# Designing a minibinder for the Acinetobacter nickel/cobalt transporter regulator

The target is the nickel/cobalt transporter regulator from Acinetobacter.

Target sequence: MKKILKISGYLLFVFVIGTSYATAATETRTIRTENGQLVSLGDSYIQLVQNMQQSPISVRNYEWKEGRKQLTTSDPVYLVGNAYYTVTIIDNVIKKIVWDRKI

Starting binder: MKELRKLAVKYMKEFSKKTGRSYKELLKFYKKLEKKAKTSKKAQLKLKDFINYTQSYVQNGKFVNSEKDFEELLNQ

Co-folded model of the target and the binder:
Amino acid sequence: MKKILKISGYLLFVFVIGTSYATAATETRTIRTENGQLVSLGDSYIQLVQNMQQSPISVRNYEWKEGRKQLTTSDPVYLVGNAYYTVTIIDNVIKKIVWDRKI
Amino acid sequence: MKELRKLAVKYMKEFSKKTGRSYKELLKFYKKLEKKAKTSKKAQLKLKDFINYTQSYVQNGKFVNSEKDFEELLNQ
Repeated sequence: MKKILKISGYLLFVFVIGTSYATAATETRTIRTENGQLVSLGDSYIQLVQNMQQSPISVRNYEWKEGRKQLTTSDPVYLVGNAYYTVTIIDNVIKKIVWDRKI
Repeated sequence: MKELRKLAVKYMKEFSKKTGRSYKELLKFYKKLEKKAKTSKKAQLKLKDFINYTQSYVQNGKFVNSEKDFEELLNQ
């Protein structure tokens, strides 16, 4: 399970390094929901739940140490229209949003 | 925290209505987790899981991961 997240991170990293032209997955700063709400980098977990108004289709959580710090990570995935949005939440703050088209 | 509790209460009431589980017991569990989450990062994750599981069941009739994982959460 933790290996799956690391593999996804490496694939994105390798993809970006291998080409300056990324066409499969896209970082973004915002999600506009189908009901017109906005979810953005820096929003809290509470704002995410309030504004998405829909449950994620999957969620991964893990707790791990980085040096002396304990970090919590939550990666809910939402289906919005024809796009999968992976929202990375670290300590209740949205730190990253990546979307990929459902094909 | 007050806004998160408001959301959690909304989903717990609907979840209780749909499943027949006691709202009072769900709220008691939530409040215990909420207190632990003040000092435990692990409890903070469990709190998010609880909300995601109840929301998913209320909205989709299915748990976001599995019912077994939700039952384990309630018993841990």

All structures and outcomes described here are model predictions, and none comes from an experiment.

## Around target Tyr45 and Ile46

Leu4, in the binder's first helix, rests against target Tyr45 and Ile46, while Ile51, in its third helix, grazes target Tyr45. What does p.Leu4Val + p.Ile51Leu do? Predicted affinity falls sharply, and the starting design remains the current lead. The binder can no longer be placed reliably. Both mutations preserve hydrophobicity, so shape probably matters, though either could be responsible.

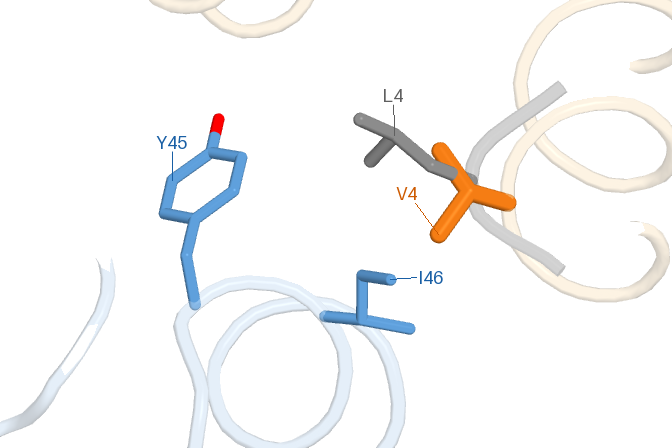
The p.Leu4Val variant is laid onto the earlier pose by target Tyr45 and Ile46, with the old side chain gray, the new one orange and target residues blue. In every panel, a dashed line is a polar contact in that particular model; the description keeps to bonds found in a majority of the models.

Binder Glu3, in the first helix, touches target Ile46, and binder Gln44, in the third, has no consistent partner. How does p.Glu3Ala + p.Gln44Arg fare? The predicted effect is negative. No dependable binding arrangement emerges, so the contacts cannot say why.

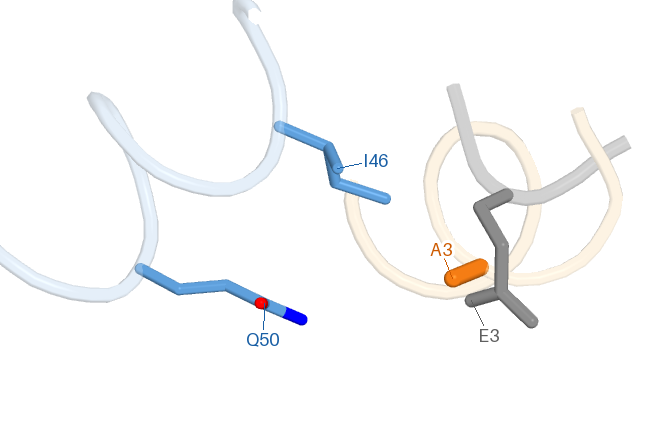
The mutation p.Glu3Ala is shown with target Ile46 and Gln50.

What about p.Ile51Asp alone, at the position that just brushes target Tyr45? It is predicted to be strongly deleterious, and the binder's placement becomes uncertain. So marginal a contact hardly explains this. A charge may be poorly tolerated here, or the isoleucine may support the binder's own fold.

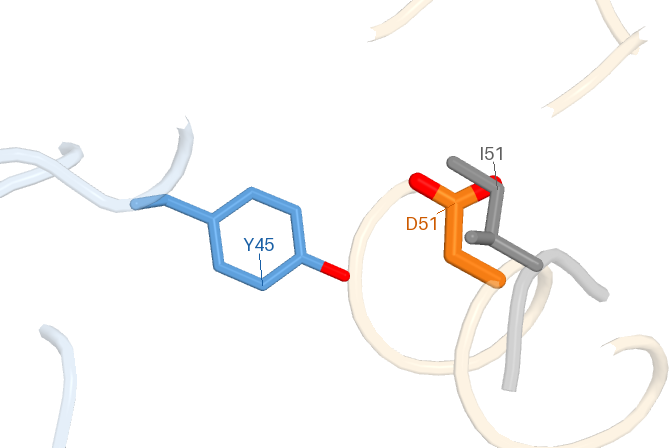
The mutation p.Ile51Asp is shown with target Tyr45.

Binder Lys41, in the third helix, forms a salt bridge with target Asp91. What follows from p.Leu4Phe + p.Lys41Ile, which also replaces the leucine on target Tyr45 and Ile46? The pair is computed to be unfavorable, with no trustworthy model of the complex. Isoleucine cannot form the salt bridge and phenylalanine may be too bulky, but their effects cannot be separated.

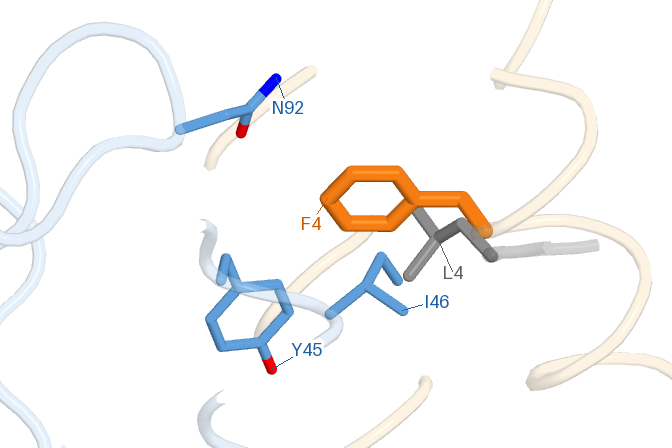
Target Tyr45, Ile46 and Asn92 are drawn with p.Leu4Phe.

How does the same contact with target Tyr45 and Ile46 respond to p.Leu4Asn alone? Predicted affinity falls steeply, and the binder finds no clear position. Asparagine is close to leucine in size but polar, which suggests that this patch needs a nonpolar partner.

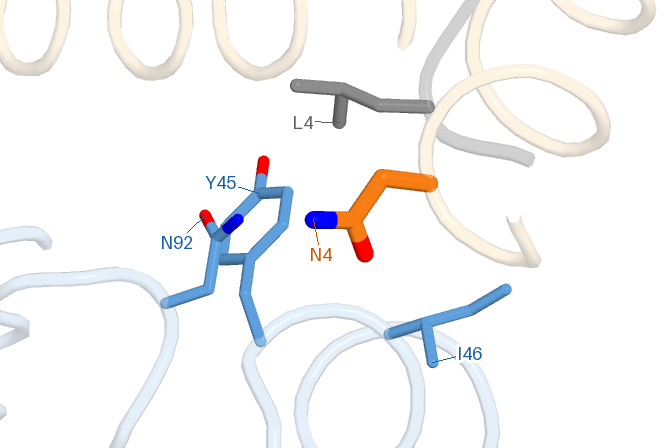
Target Tyr45, Ile46 and Asn92 are drawn with p.Leu4Asn.

## The third helix and its surroundings

In the third helix, binder Lys48 lies against target Tyr45 and Asn92, with a backbone hydrogen bond to the former and a hydrogen bond to the latter. Binder Gln55 bonds to the backbone of target Gln54 and touches target Ser55. What comes of p.Lys48Ile + p.Gln55Met? Predicted affinity rises greatly, and this becomes the current lead.

Binder Ile48 now meets target Tyr45 and Ile46, and binder Met55 lies along target Gln54 and Ser55. The binder shifts: its Glu3 and Leu4 reach target Gln50, while its Leu4 and Asn52 give up their packing and hydrogen bond, respectively, with target Tyr45. Nonpolar packing may suit this face better than the original polar contacts, though this trial credits neither mutation individually.

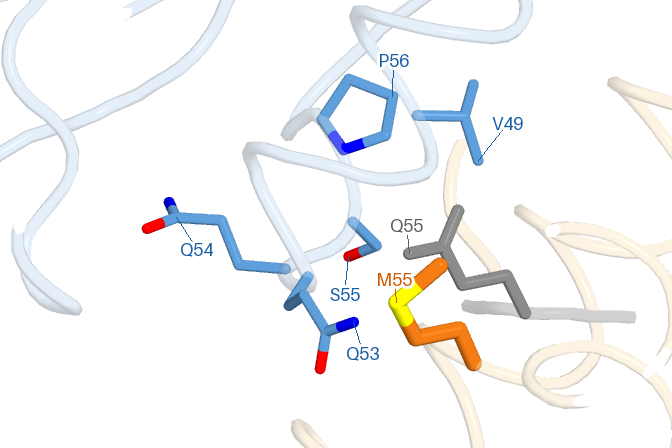
The mutation p.Gln55Met appears with target Val49, Gln53, Gln54, Ser55 and Pro56.

On the same helix, binder Asp49 hydrogen-bonds to target Asn61. With Met55 covering target Gln54 and Ser55, what does p.Asp49Ile + p.Met55Tyr bring? The predicted effect is strongly negative. Binder Ile49 touches target Asn61 without the hydrogen bond, and binder Tyr55 bonds to the target backbone at Gln53 and Gln54. Meanwhile, the first helix loses contacts with target Val49 and Gln50. The missing bond or displacement by the large ring could be the cause.

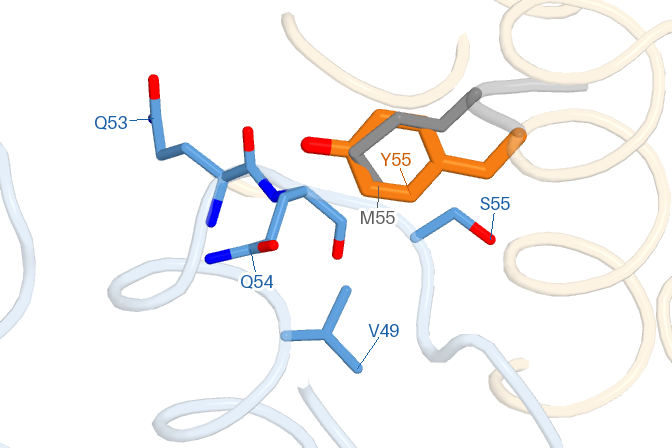
The mutation p.Met55Tyr appears with target Val49, Gln53, Gln54 and Ser55.

Binder Leu4 now contacts target Ile46, Val49 and Gln50, and binder Leu45, in the third helix, leans on target Tyr45. Where does p.Leu4Asp + p.Leu45Phe take the design? It is computed to be highly unfavorable. Binder Asp4 retains only target Ile46, which binder Gln44 stops touching, while binder Phe45 spreads toward target Thr72, Ile89 and Asn92. A charge on the hydrophobic patch is a plausible cause, but the phenylalanine may contribute.

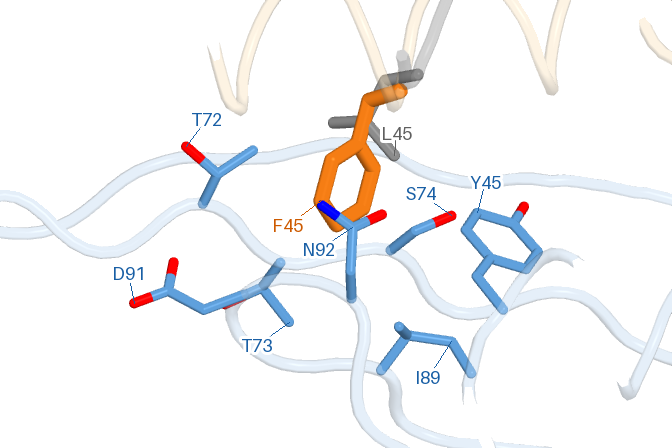
This view shows p.Leu45Phe with target Tyr45, Thr72, Thr73, Ser74, Ile89, Asp91 and Asn92.

## The first helix and the loop

Binder Glu3 touches target Gln50, and Val64, in a binder loop, sits on target Pro56, Ile57 and Ser58. What happens with p.Glu3Arg + p.Val64Leu? The pair is predicted to be beneficial and joins the current lead. Binder Arg3 hydrogen-bonds to the target's Gln50 backbone and Asn51, while binder Leu64 extends the loop's packing to target Val59. Longer reach may help at either site.

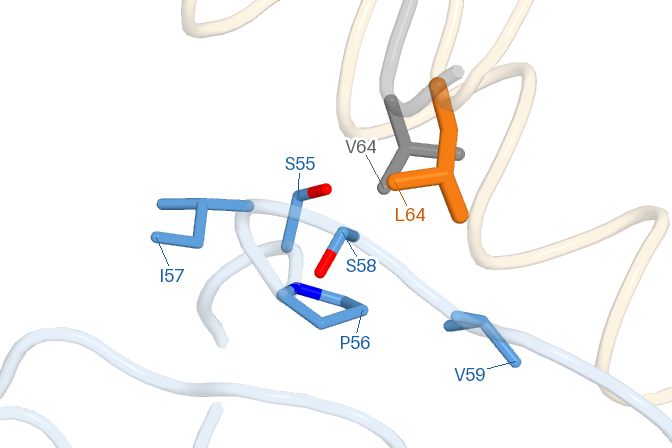
This view shows p.Val64Leu with target Ser55, Pro56, Ile57, Ser58 and Val59.

Binder Leu7, in the first helix, rests on target Val49. What is the effect of p.Leu7Lys? It is predicted to be roughly neutral and is not kept. The lysine hydrogen-bonds to the target backbone at Val49, Gln50 and Met52, where a helix ends. These bonds may just offset the lost packing.

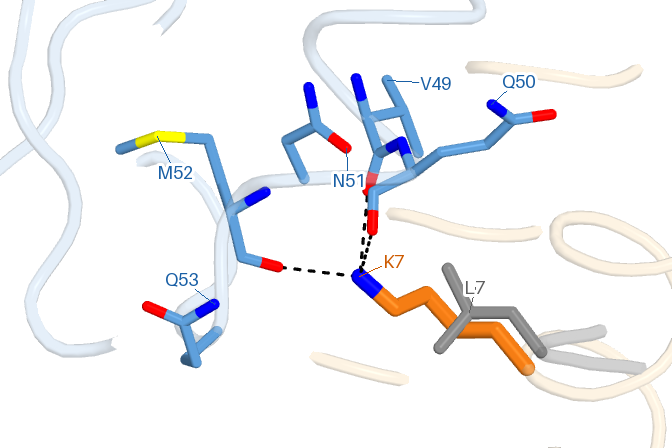
The target stretch from Val49 to Gln53 is drawn with p.Leu7Lys.

And if p.Leu7Arg replaces that leucine on target Val49? Predicted affinity falls. The arginine bonds to the target backbone at Val49 and Gln50 and touches target Gln50 and Gln53. However, target Gln50 loses its packing with binder Arg3 and its backbone hydrogen bond with binder Leu4. The broader charged group may disturb neighbors that lysine leaves alone.

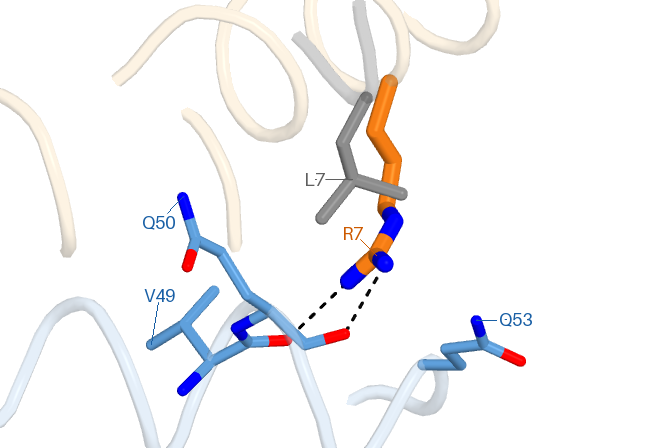
Target Val49, Gln50 and Gln53 are drawn with p.Leu7Arg.

## Along the third helix

In the current lead, binder Met55 lies across target Gln53, Gln54 and Ser55. What does the reversal p.Met55Gln do? The computed result is unfavorable. Glutamine keeps target Gln54 and Ser55 but misses Gln53, and binder Gln59 loses its contact with target Gln54. This isolates a contribution from methionine, probably through its nonpolar surface.

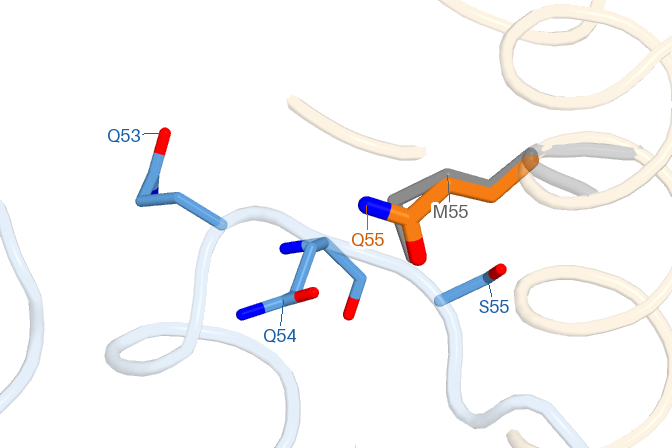
The mutation p.Met55Gln is shown with target Gln53, Gln54 and Ser55.

Binder Leu45 contacts target Tyr45 and Thr72, while binder Asn60, farther along the helix, skims target Ser55. How does p.Leu45Phe + p.Asn60Gln compare? It is predicted to be deleterious. Binder Phe45 additionally reaches target Thr73, Ser74, Ile89 and Asn92, and binder Gln60 stays peripheral. The contacts do not explain the decline, a reminder that touching more residues need not mean fitting better.

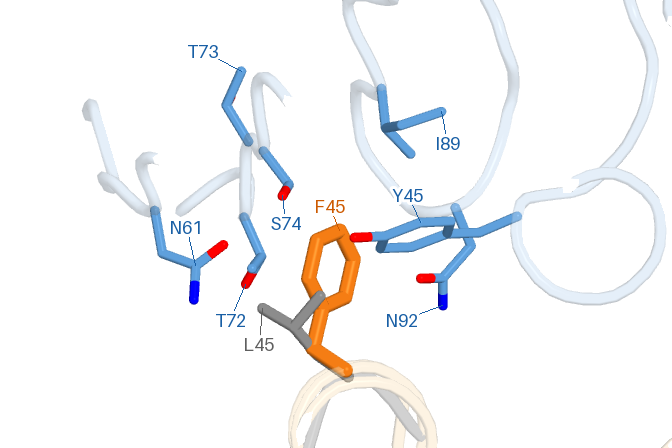
The mutation p.Leu45Phe is shown with target Tyr45, Asn61, Thr72, Thr73, Ser74, Ile89 and Asn92.

Binder Lys41 still lies against target Asp91 in a salt bridge. What does p.Lys41Tyr yield? The predicted effect is positive, making this the current lead. The tyrosine rests on target Thr72, Asp91 and Asn92 and hydrogen-bonds to the backbone of that asparagine. Binder Ile48 also gains target Val49. A broad ring with a polar tip may be worth more here than a charge pair that competes with water.

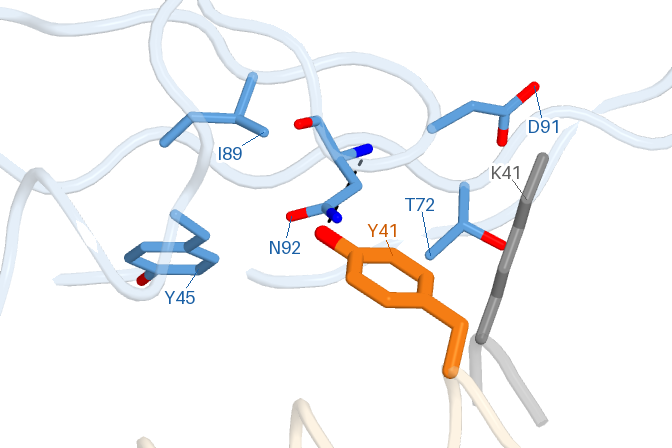
This view shows p.Lys41Tyr with target Tyr45, Thr72, Ile89, Asp91 and Asn92.

With binder Ile48 against target Tyr45 and Val49, what results from p.Ile48Thr? Predicted affinity falls. Threonine retains only target Val49, and binder Arg3 loses its bond to the backbone of target Gln50. The smaller, more polar side chain probably covers this hydrophobic patch less well.

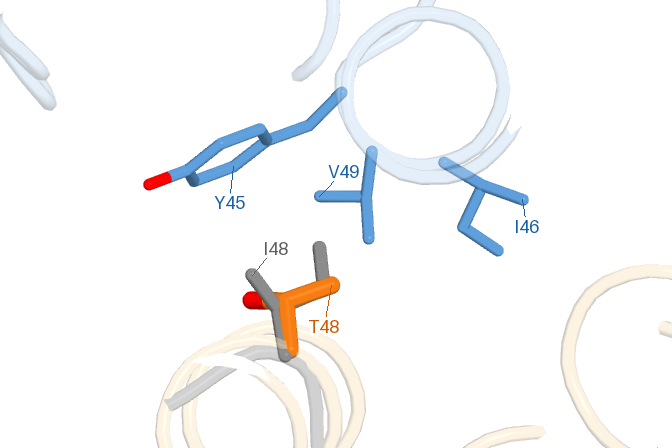
Target Tyr45, Ile46 and Val49 are drawn with p.Ile48Thr.

Binder Met55 now touches target Gln54 and Ser55. How does p.Met55Ile turn out? Predicted affinity is about unchanged, and methionine stays. Isoleucine meets the same residues, although binder Gln59 loses its bond to the backbone of target Ser55. Nonpolar character seems to matter more here than exact shape.

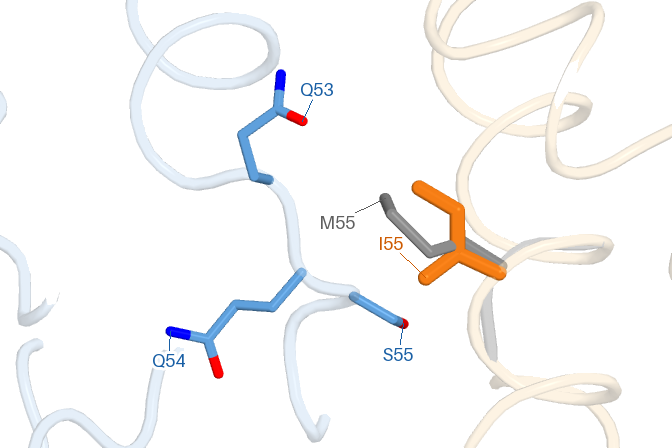
Target Gln53, Gln54 and Ser55 are drawn with p.Met55Ile.

## The interface as a whole

The best design carries p.Glu3Arg + p.Lys41Tyr + p.Lys48Ile + p.Gln55Met + p.Val64Leu. Its predicted affinity is far above that of the start, and its interface is modelled with confidence.

Final binder: MKRLRKLAVKYMKEFSKKTGRSYKELLKFYKKLEKKAKTSYKAQLKLIDFINYTMSYVQNGKFLNSEKDFEELLNQ

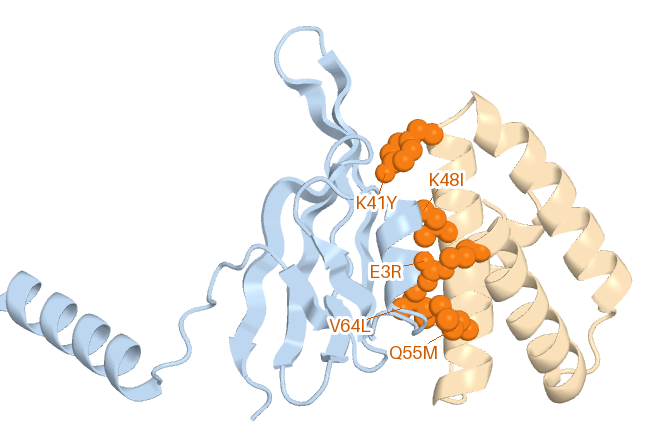
The final complex shows the target in pale blue and the binder in pale orange, with side chains that differ from the start as orange spheres.

The predictions favor an aliphatic center, with binder Leu4 and Ile48 covering target Tyr45, Ile46 and Val49, and methionine or isoleucine at binder position 55 against target Gln54 and Ser55. At binder position 41, they prefer tyrosine to lysine beside target Asp91 and Asn92. Binder Arg3, bonding to target Gln50 and Asn51, and binder Leu64, spanning target Pro56 to Val59, are favored as a pair. Binder position 7 accepts leucine or lysine.

The final model also pairs binder Lys42 with target Glu63, binder Asp49 with target Asn61, and binder Gln59 with the target backbone, though no trial isolates these polar contacts.

In the binder, the predictions argue against asparagine at 4, arginine at 7, threonine at 48, aspartate at 51 and glutamine at 55. Aromatic rings at 4, 45 and 55 also deserve caution, although each is tried only alongside another mutation.